# Side-chain changes in a minibinder for a grass 4a-hydroxytetrahydrobiopterin dehydratase

The target is 4a-hydroxytetrahydrobiopterin dehydratase from Poaceae.

Target sequence: MEGRTLLRDQAAPSASAPTGRSASQATGDEAAAKVELSKRSCVSCNSKDLQAMSEDSAKTLLEQVAGWEMKNEGGILKLHRAWKVKNFAKGLEFFQLVAAVAEEEGHHPDLHLVGWNNVKIDVWTHSVSGLTDNDFILAAKINELKLGELLSKKKATAQE

Starting binder sequence: QELFSFFLFKYFLSLSLKELILKKIRSLTITTYEIGDGYYLVVFKYKDKDGKDYKLPYYFKKR

All structures and effects on binding described here are computed estimates, and none has been tested by experiment.

1. I21V ranks level with the starting design, which remains the running best. Binder Ile21, in the helix, rests against target Leu92, and valine keeps that contact in a shifted pose. This hydrophobic contact appears to tolerate a side chain one carbon smaller.

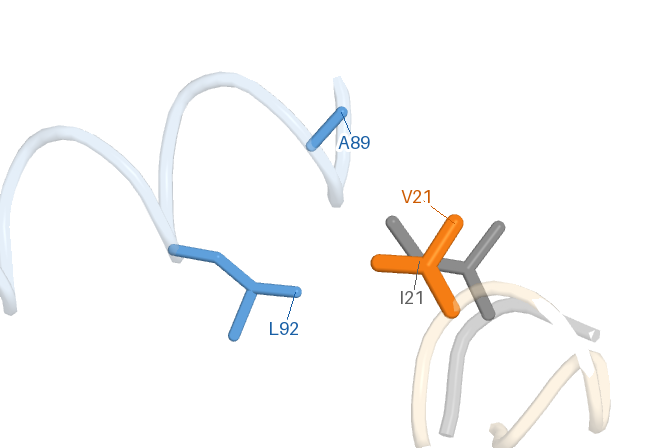
I21V beside target Ala89 and Leu92, with the old side chain gray, the new one orange and target residues blue. Only one of the repeated predictions is pictured each time, with dashes for its possible hydrogen bonds; only those that persist from model to model count as bonds in the text.

2. I30R ranks far lower than the running best and is discarded. Ile30, in the binder's second strand, packs against target Phe95 and Leu111 and pairs with Leu111 through a backbone hydrogen bond. With arginine, the binder cannot be placed reliably. The likely cause is a long, charged side chain in a nonpolar site that offers little to replace its surrounding water.

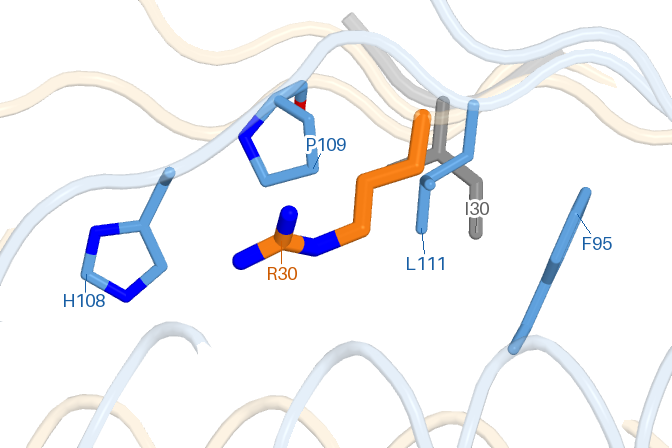
I30R laid onto the earlier design's pose, with target Phe95, His108, Pro109 and Leu111.

3. F9Y/I21M scores above the starting design and becomes the running best. In the binder's helix, Phe9 only grazes target Ala99, whereas Tyr9 lies against Ala99, Glu103 and His108 in a shifted pose. Met21 keeps target Leu92 and also reaches Ala89. A hydroxylated ring plausibly suits the partly polar patch, and flexible methionine the nonpolar one, but their contributions cannot be separated.

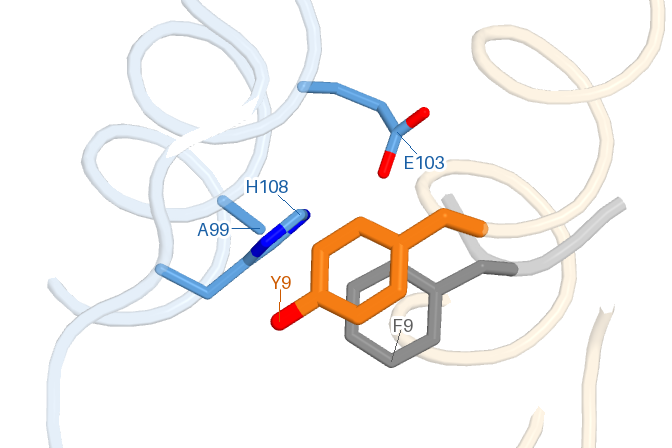
F9Y near target Ala99, Glu103 and His108, with the old binder laid onto the new pose.

4. I25A/Y40Q/Y58F is predicted to be harmless but brings no gain, so it is not kept. At binder loop position 25, alanine still meets target Phe88. In the third strand, Gln40 replaces tyrosine's packing against target His108 with a hydrogen bond, while position 58 stays off the interface. Both contact sites seem to accept alternatives, although opposing effects could cancel.

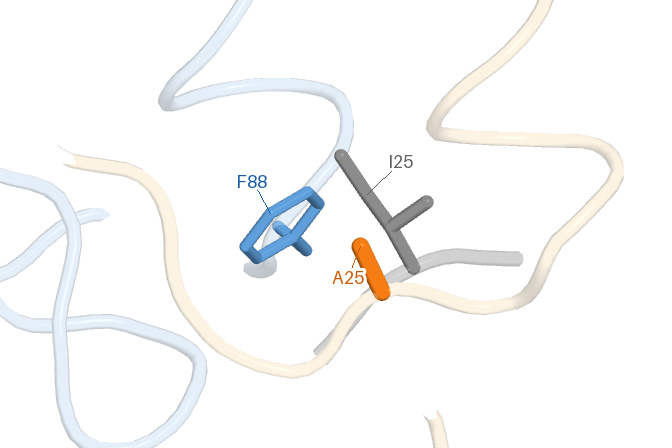
I25A beside target Phe88.

5. With R26S/K62R, the design ranks alongside the running best, which is retained. Binder position 26 only brushes target Phe88, Gly115 and Trp116 with either side chain. Arg62 preserves lysine's hydrogen bond to the backbone of target Gly106 and adds one to Ser44, but no longer packs against Gly106. Binder Tyr9 also loses its packing with target Glu103, so gains and losses may balance.

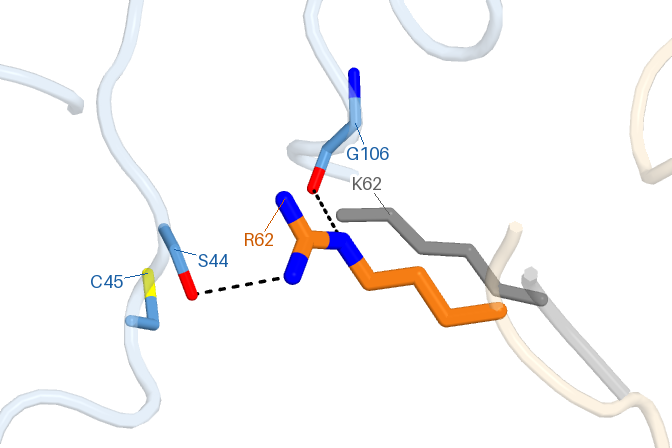
K62R with target Ser44, Cys45 and Gly106.

6. T31Q leaves the ranking essentially unchanged and is set aside. Threonine and glutamine at this position in the binder's second strand both lie against target Asp110. The pose shifts, separating binder Lys10 from target Ala100 and binder Tyr40 from target His108. The longer amide could donate a hydrogen bond to the aspartate, but none appears.

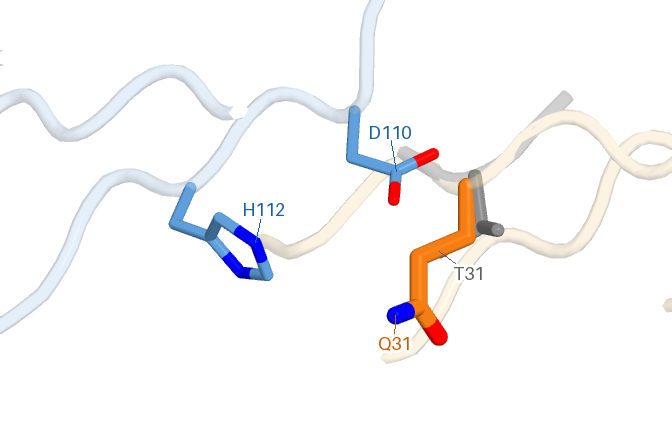
T31Q with target Asp110 and His112.

7. F6R/L28K is predicted to be very harmful and is dropped. Binder Phe6, in a loop, lies against target Glu103 and Glu104, while Leu28, in the second strand, covers target Phe95 and pairs with the backbone of Leu113. The variant has no dependable modeled pose. Placing lysine's charge against Phe95 is a plausible cause, though the loss of the Phe6 ring may also matter.

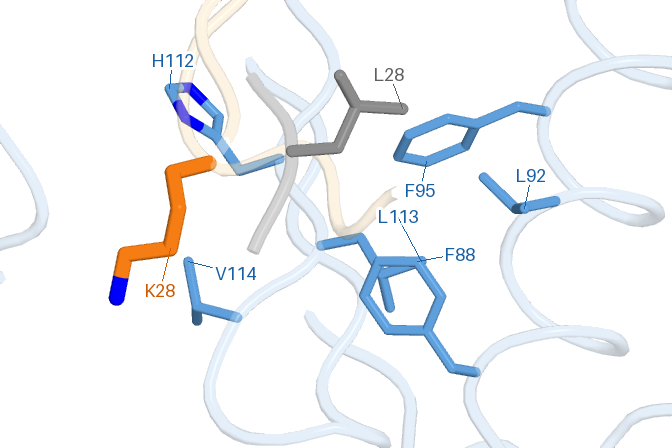
L28K laid onto the earlier design's pose, with target Phe88, Leu92, Phe95, His112, Leu113 and Val114.

8. L56E scores about the same as the running best and is not adopted. Neither side chain at this position in the binder's fourth strand makes lasting contact with the target, which may explain why a charge is tolerated. Binder Ser27 and Lys62 lose their packing against target Val114 and Gly106, respectively, at no evident net cost.

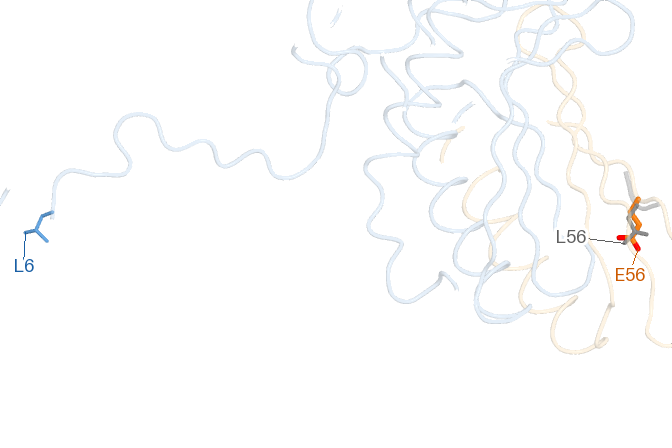
L56E with target Leu6.

9. I25F/F60N ranks lower, and the running best stands. Binder Phe25 meets target Phe88 as isoleucine does, and position 60, in the fourth strand, stays clear of the target. As the pose shifts, binder Phe4 gains target Ala99 and binder Leu8 gains target Phe95 and Gln96. However, binder Tyr9 leaves target Glu103 and His108, and binder Lys10 leaves target Ala100. Either the bulkier ring or a fold disturbed by polar Asn60 could drive this exchange.

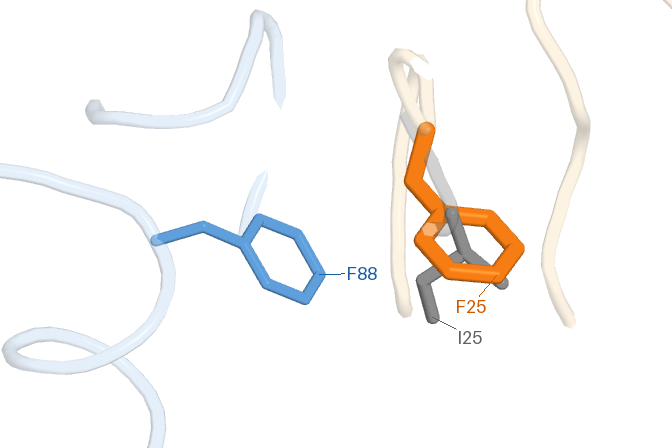
I25F beside target Phe88.

10. L17M/P57G scores below the running best and is discarded. In a shifted pose, Met17 in the binder's helix keeps leucine's contacts with target Leu92, Phe95 and Gln96. Gly57, in the fourth strand, skims target Thr5, Leu6 and Leu7, where proline has no stable contact. These contacts do not explain the decline, though both changes add flexibility, which may be costly.

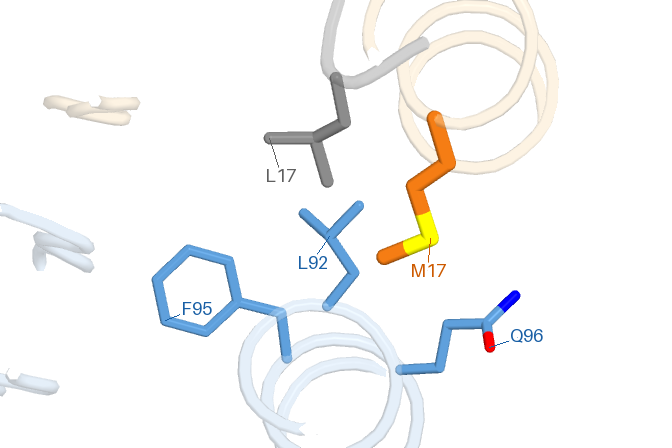
L17M with target Leu92, Phe95 and Gln96.

11. Y9F/K55P is predicted to be harmful and is not carried forward. Binder Tyr9 sits against target Ala99, Glu103 and His108, and Lys55 makes no lasting target contact. The variant's placement is too uncertain to assign new contacts. Since the starting design adopts a pose with Phe9, the missing hydroxyl is unlikely to be the whole explanation. Proline, which cannot donate a backbone hydrogen bond, may disrupt the fourth strand.

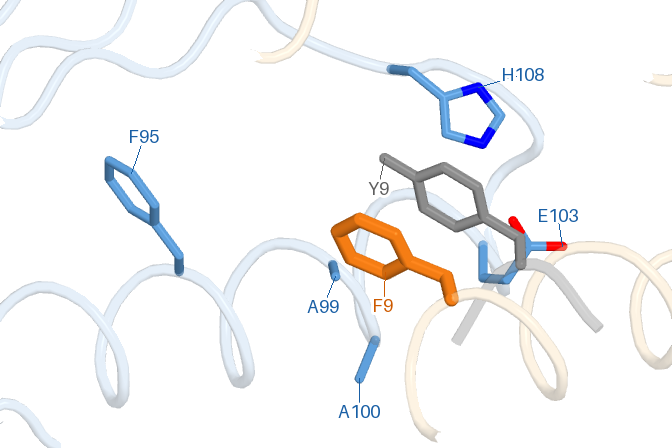
Y9F laid onto the earlier design's pose, with target Phe95, Ala99, Ala100, Glu103 and His108.

12. L8S/S14A/D37R ranks higher, and all three changes enter the running best. In the binder, Ser8 gains a glancing contact with target Glu103, Ala14 grazes target Gln96 as serine does, and Arg37 remains in a loop off the interface. Binder Tyr9 loses its packing against Glu103. The contacts offer no clear explanation, but alanine's preference for helices or the removal of a hydrophobic loop residue could contribute.

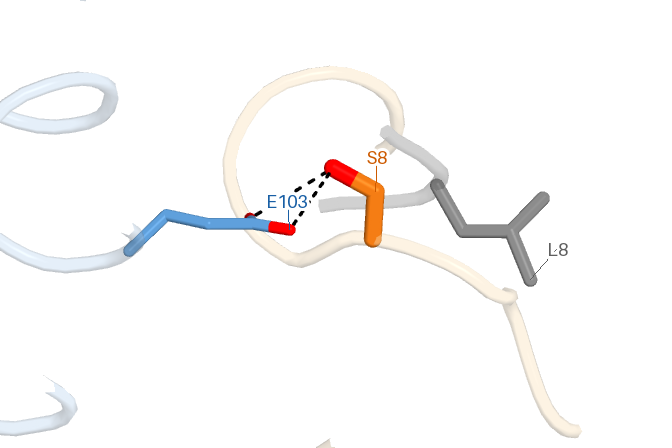
L8S beside target Glu103.

13. L56G is predicted to be helpful and joins the running best. Binder position 56 still has no stable target contact, and binder Lys10 loses its packing against target Ala99. The interface therefore does not account for the gain. Because glutamate here is neutral in an earlier background, the benefit may come from glycine's backbone freedom more than from removing leucine.

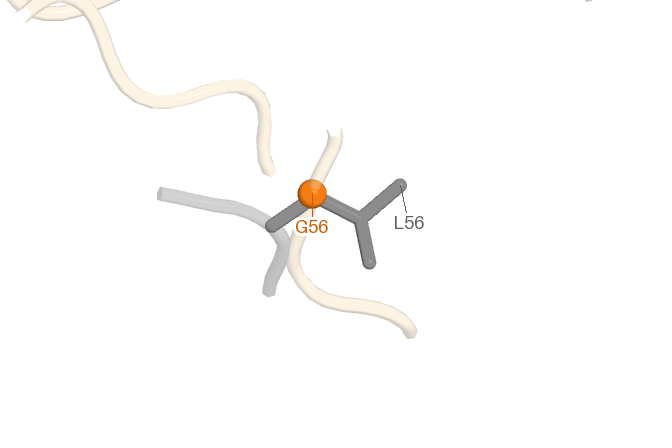
L56G, with the old binder laid onto the new pose and no target residue near enough to draw.

14. S5K/I30H scores far below the running best and is rejected. Binder Ser5 lies in a loop without lasting target contact, whereas Ile30 packs against target Phe95 and Leu111. No reliable pose emerges. The resemblance to I30R points to polar histidine in this nonpolar site, although an effect of Lys5 cannot be excluded.

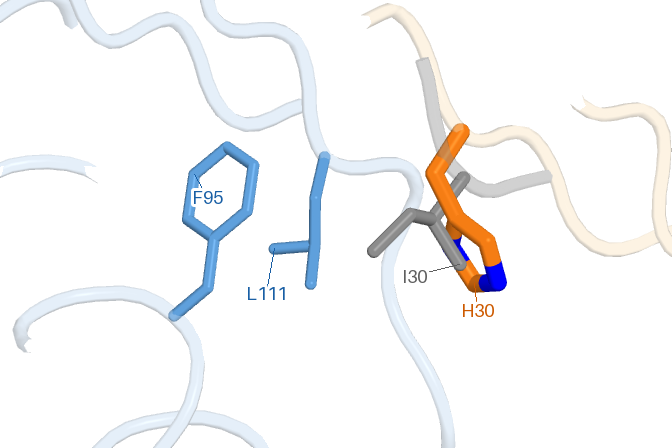
I30H with target Phe95 and Leu111.

15. T31N/R63Q scores above the running best and replaces it. Binder Thr31 by now only brushes target Asp110, but Asn31 forms a hydrogen bond with it. At the binder's C-terminus, Gln63 exchanges arginine's faint contact with target His108 for packing against Gly106 and a hydrogen bond to its backbone. Asparagine may fit Asp110 better than the longer glutamine tried earlier, but either change could supply the gain.

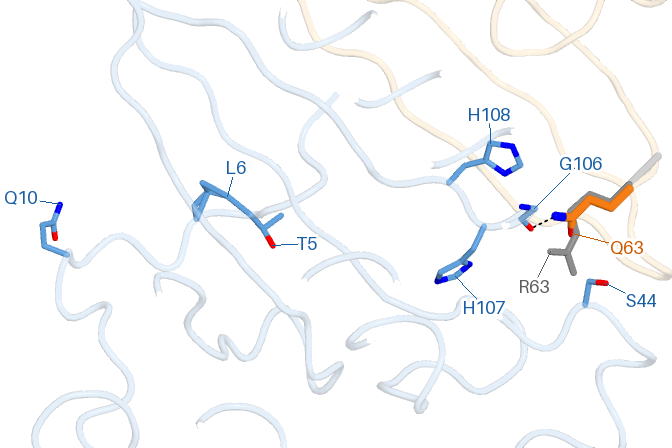
R63Q with target Thr5, Leu6, Gln10, Ser44, Gly106, His107 and His108.

16. For A14G/L17V/T29L, the ranking is far lower, and the changes are dropped. Binder Gly14 still grazes target Gln96, while Val17 moves from Gln96 to Ala89 and Leu92. Binder Leu29 rests against target His112 but cannot make threonine's hydrogen bond to it. Despite some new helix contacts, binder Ile30 loses target Phe95, and the hydrogen bonds from binder Lys10 to target Glu103 and binder Asn31 to target Asp110 disappear. Glycine and valine both favor helices less than the residues they replace, so helix and strand may suffer together.

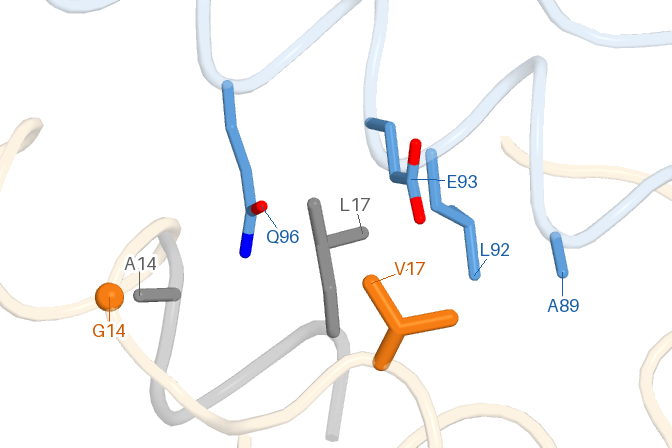
L17V and A14G near target Ala89, Leu92, Glu93 and Gln96, with the old binder laid onto the new pose.

17. S8L/Y9F/S16L ranks far lower than the running best, which is kept. Binder Leu8 packs against target Glu103 more closely than serine, and position 16 stays off the interface. Binder Phe9 retains target Ala99 and its own backbone's hydrogen bond to Glu103, but loses tyrosine's contacts with Ala102 and His108. The helix gains packing against target Phe88, Leu92 and Gln96, while binder Lys10, Leu13 and Glu34 lose theirs against target Glu103, Ala99 and His126, respectively. The result fits a preference for Tyr9 without isolating it.

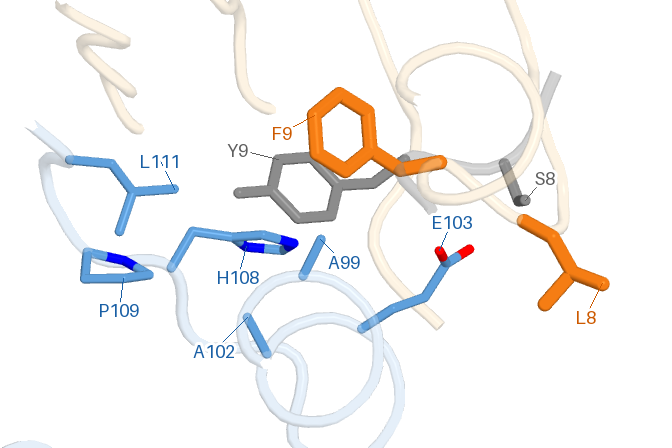
Y9F and S8L with target Ala99, Ala102, Glu103, His108, Pro109 and Leu111.

18. R26S, this time alone, is predicted to be harmful and is not retained. Binder Arg26, in the second strand, lightly touches target Phe88, Leu113, Gly115 and Trp116, whereas serine settles against Trp116. Binder Lys10 regains target Ala99, but binder Gln63 loses its hydrogen bond to target Gly106. That distant loss may matter, and since R26S/K62R is neutral in a design lacking Gln63, the effect seems to depend on context.

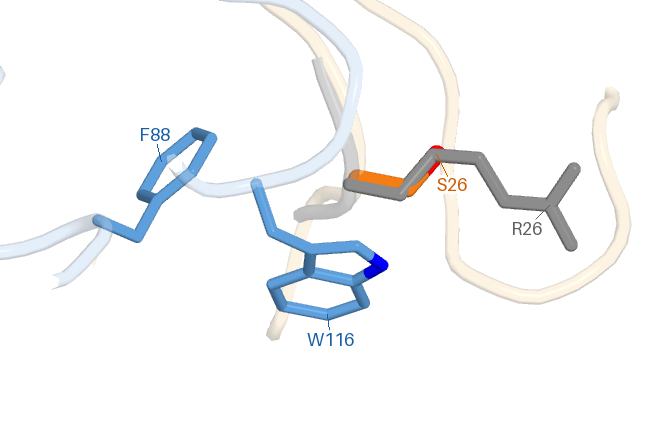
R26S with target Phe88 and Trp116.

19. S27V scores far below the running best and is discarded. Ser27, in the binder's second strand, fits against target Val114, but valine only brushes Leu113 and Val114. Binder Leu17 moves from target Gln96 to Leu92, and binder Tyr9 and Leu13 lose target Ala102 and Ala99, respectively. A new hydrogen bond from binder Ser8 to target Glu103 does not compensate. The branched side chain may fit poorly here and displace the helix indirectly.

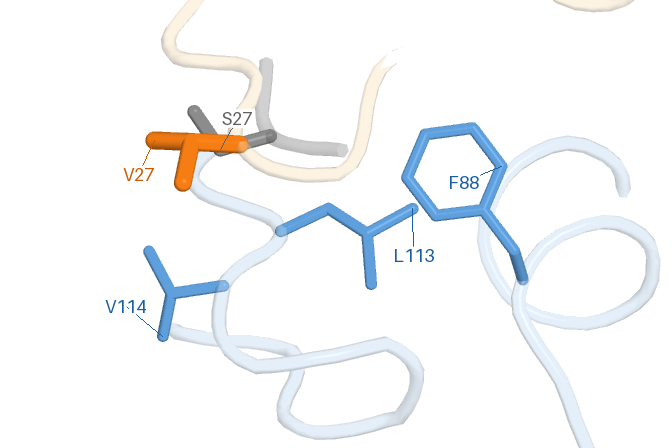
S27V with target Phe88, Leu113 and Val114.

The best design overall comes from trial 15 and carries L8S/F9Y/S14A/I21M/T31N/D37R/L56G/R63Q. It ranks far higher than the starting design, and its interface is predicted with confidence.

Final binder sequence: QELFSFFSYKYFLALSLKELMLKKIRSLTINTYEIGRGYYLVVFKYKDKDGKDYKGPYYFKKQ

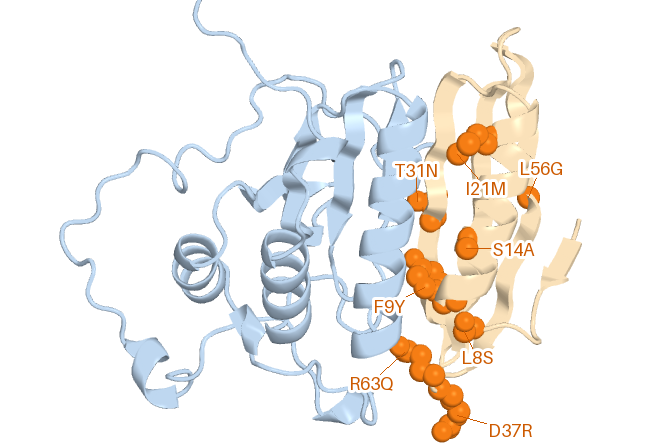
The final complex, with the target pale blue, the binder pale orange and side chains that differ from the start as orange spheres.

The predictions favor a binder strand that pairs with the backbone of target Leu111 and Leu113 and covers Phe95 with hydrophobic side chains, here Leu28 and Ile30. The strand's alternate positions appear to suit small polar residues: Ser27 against target Val114, and Thr29 and Asn31 hydrogen bonded to target His112 and Asp110. Beyond them, binder Thr32, Glu34 and Tyr40 meet the patch around target His108 and His126, and Gln63 offers an amide to the backbone of target Gly106.

Alongside the strand, the favored helix sets Tyr9 against target Ala99, Ala102 and His108, and Lys10 against Ala100 and Glu103. Nonpolar Leu13, Leu17 and Met21 cover target Ala99, Gln96 and Leu92, and the following loop reaches Phe88 through Ile25, where alanine also seems tolerated.

The predictions argue most clearly against arginine at binder position 30 and valine at 27, and against shortening Arg26 to serine in the final design. Evidence from combined changes also discourages histidine at 30, a charge at 28, removal of the hydroxyls at 9 and 29, and residues that weaken the helix. Added hydrophobic contacts are not expected to improve binding when they come at the expense of this arrangement.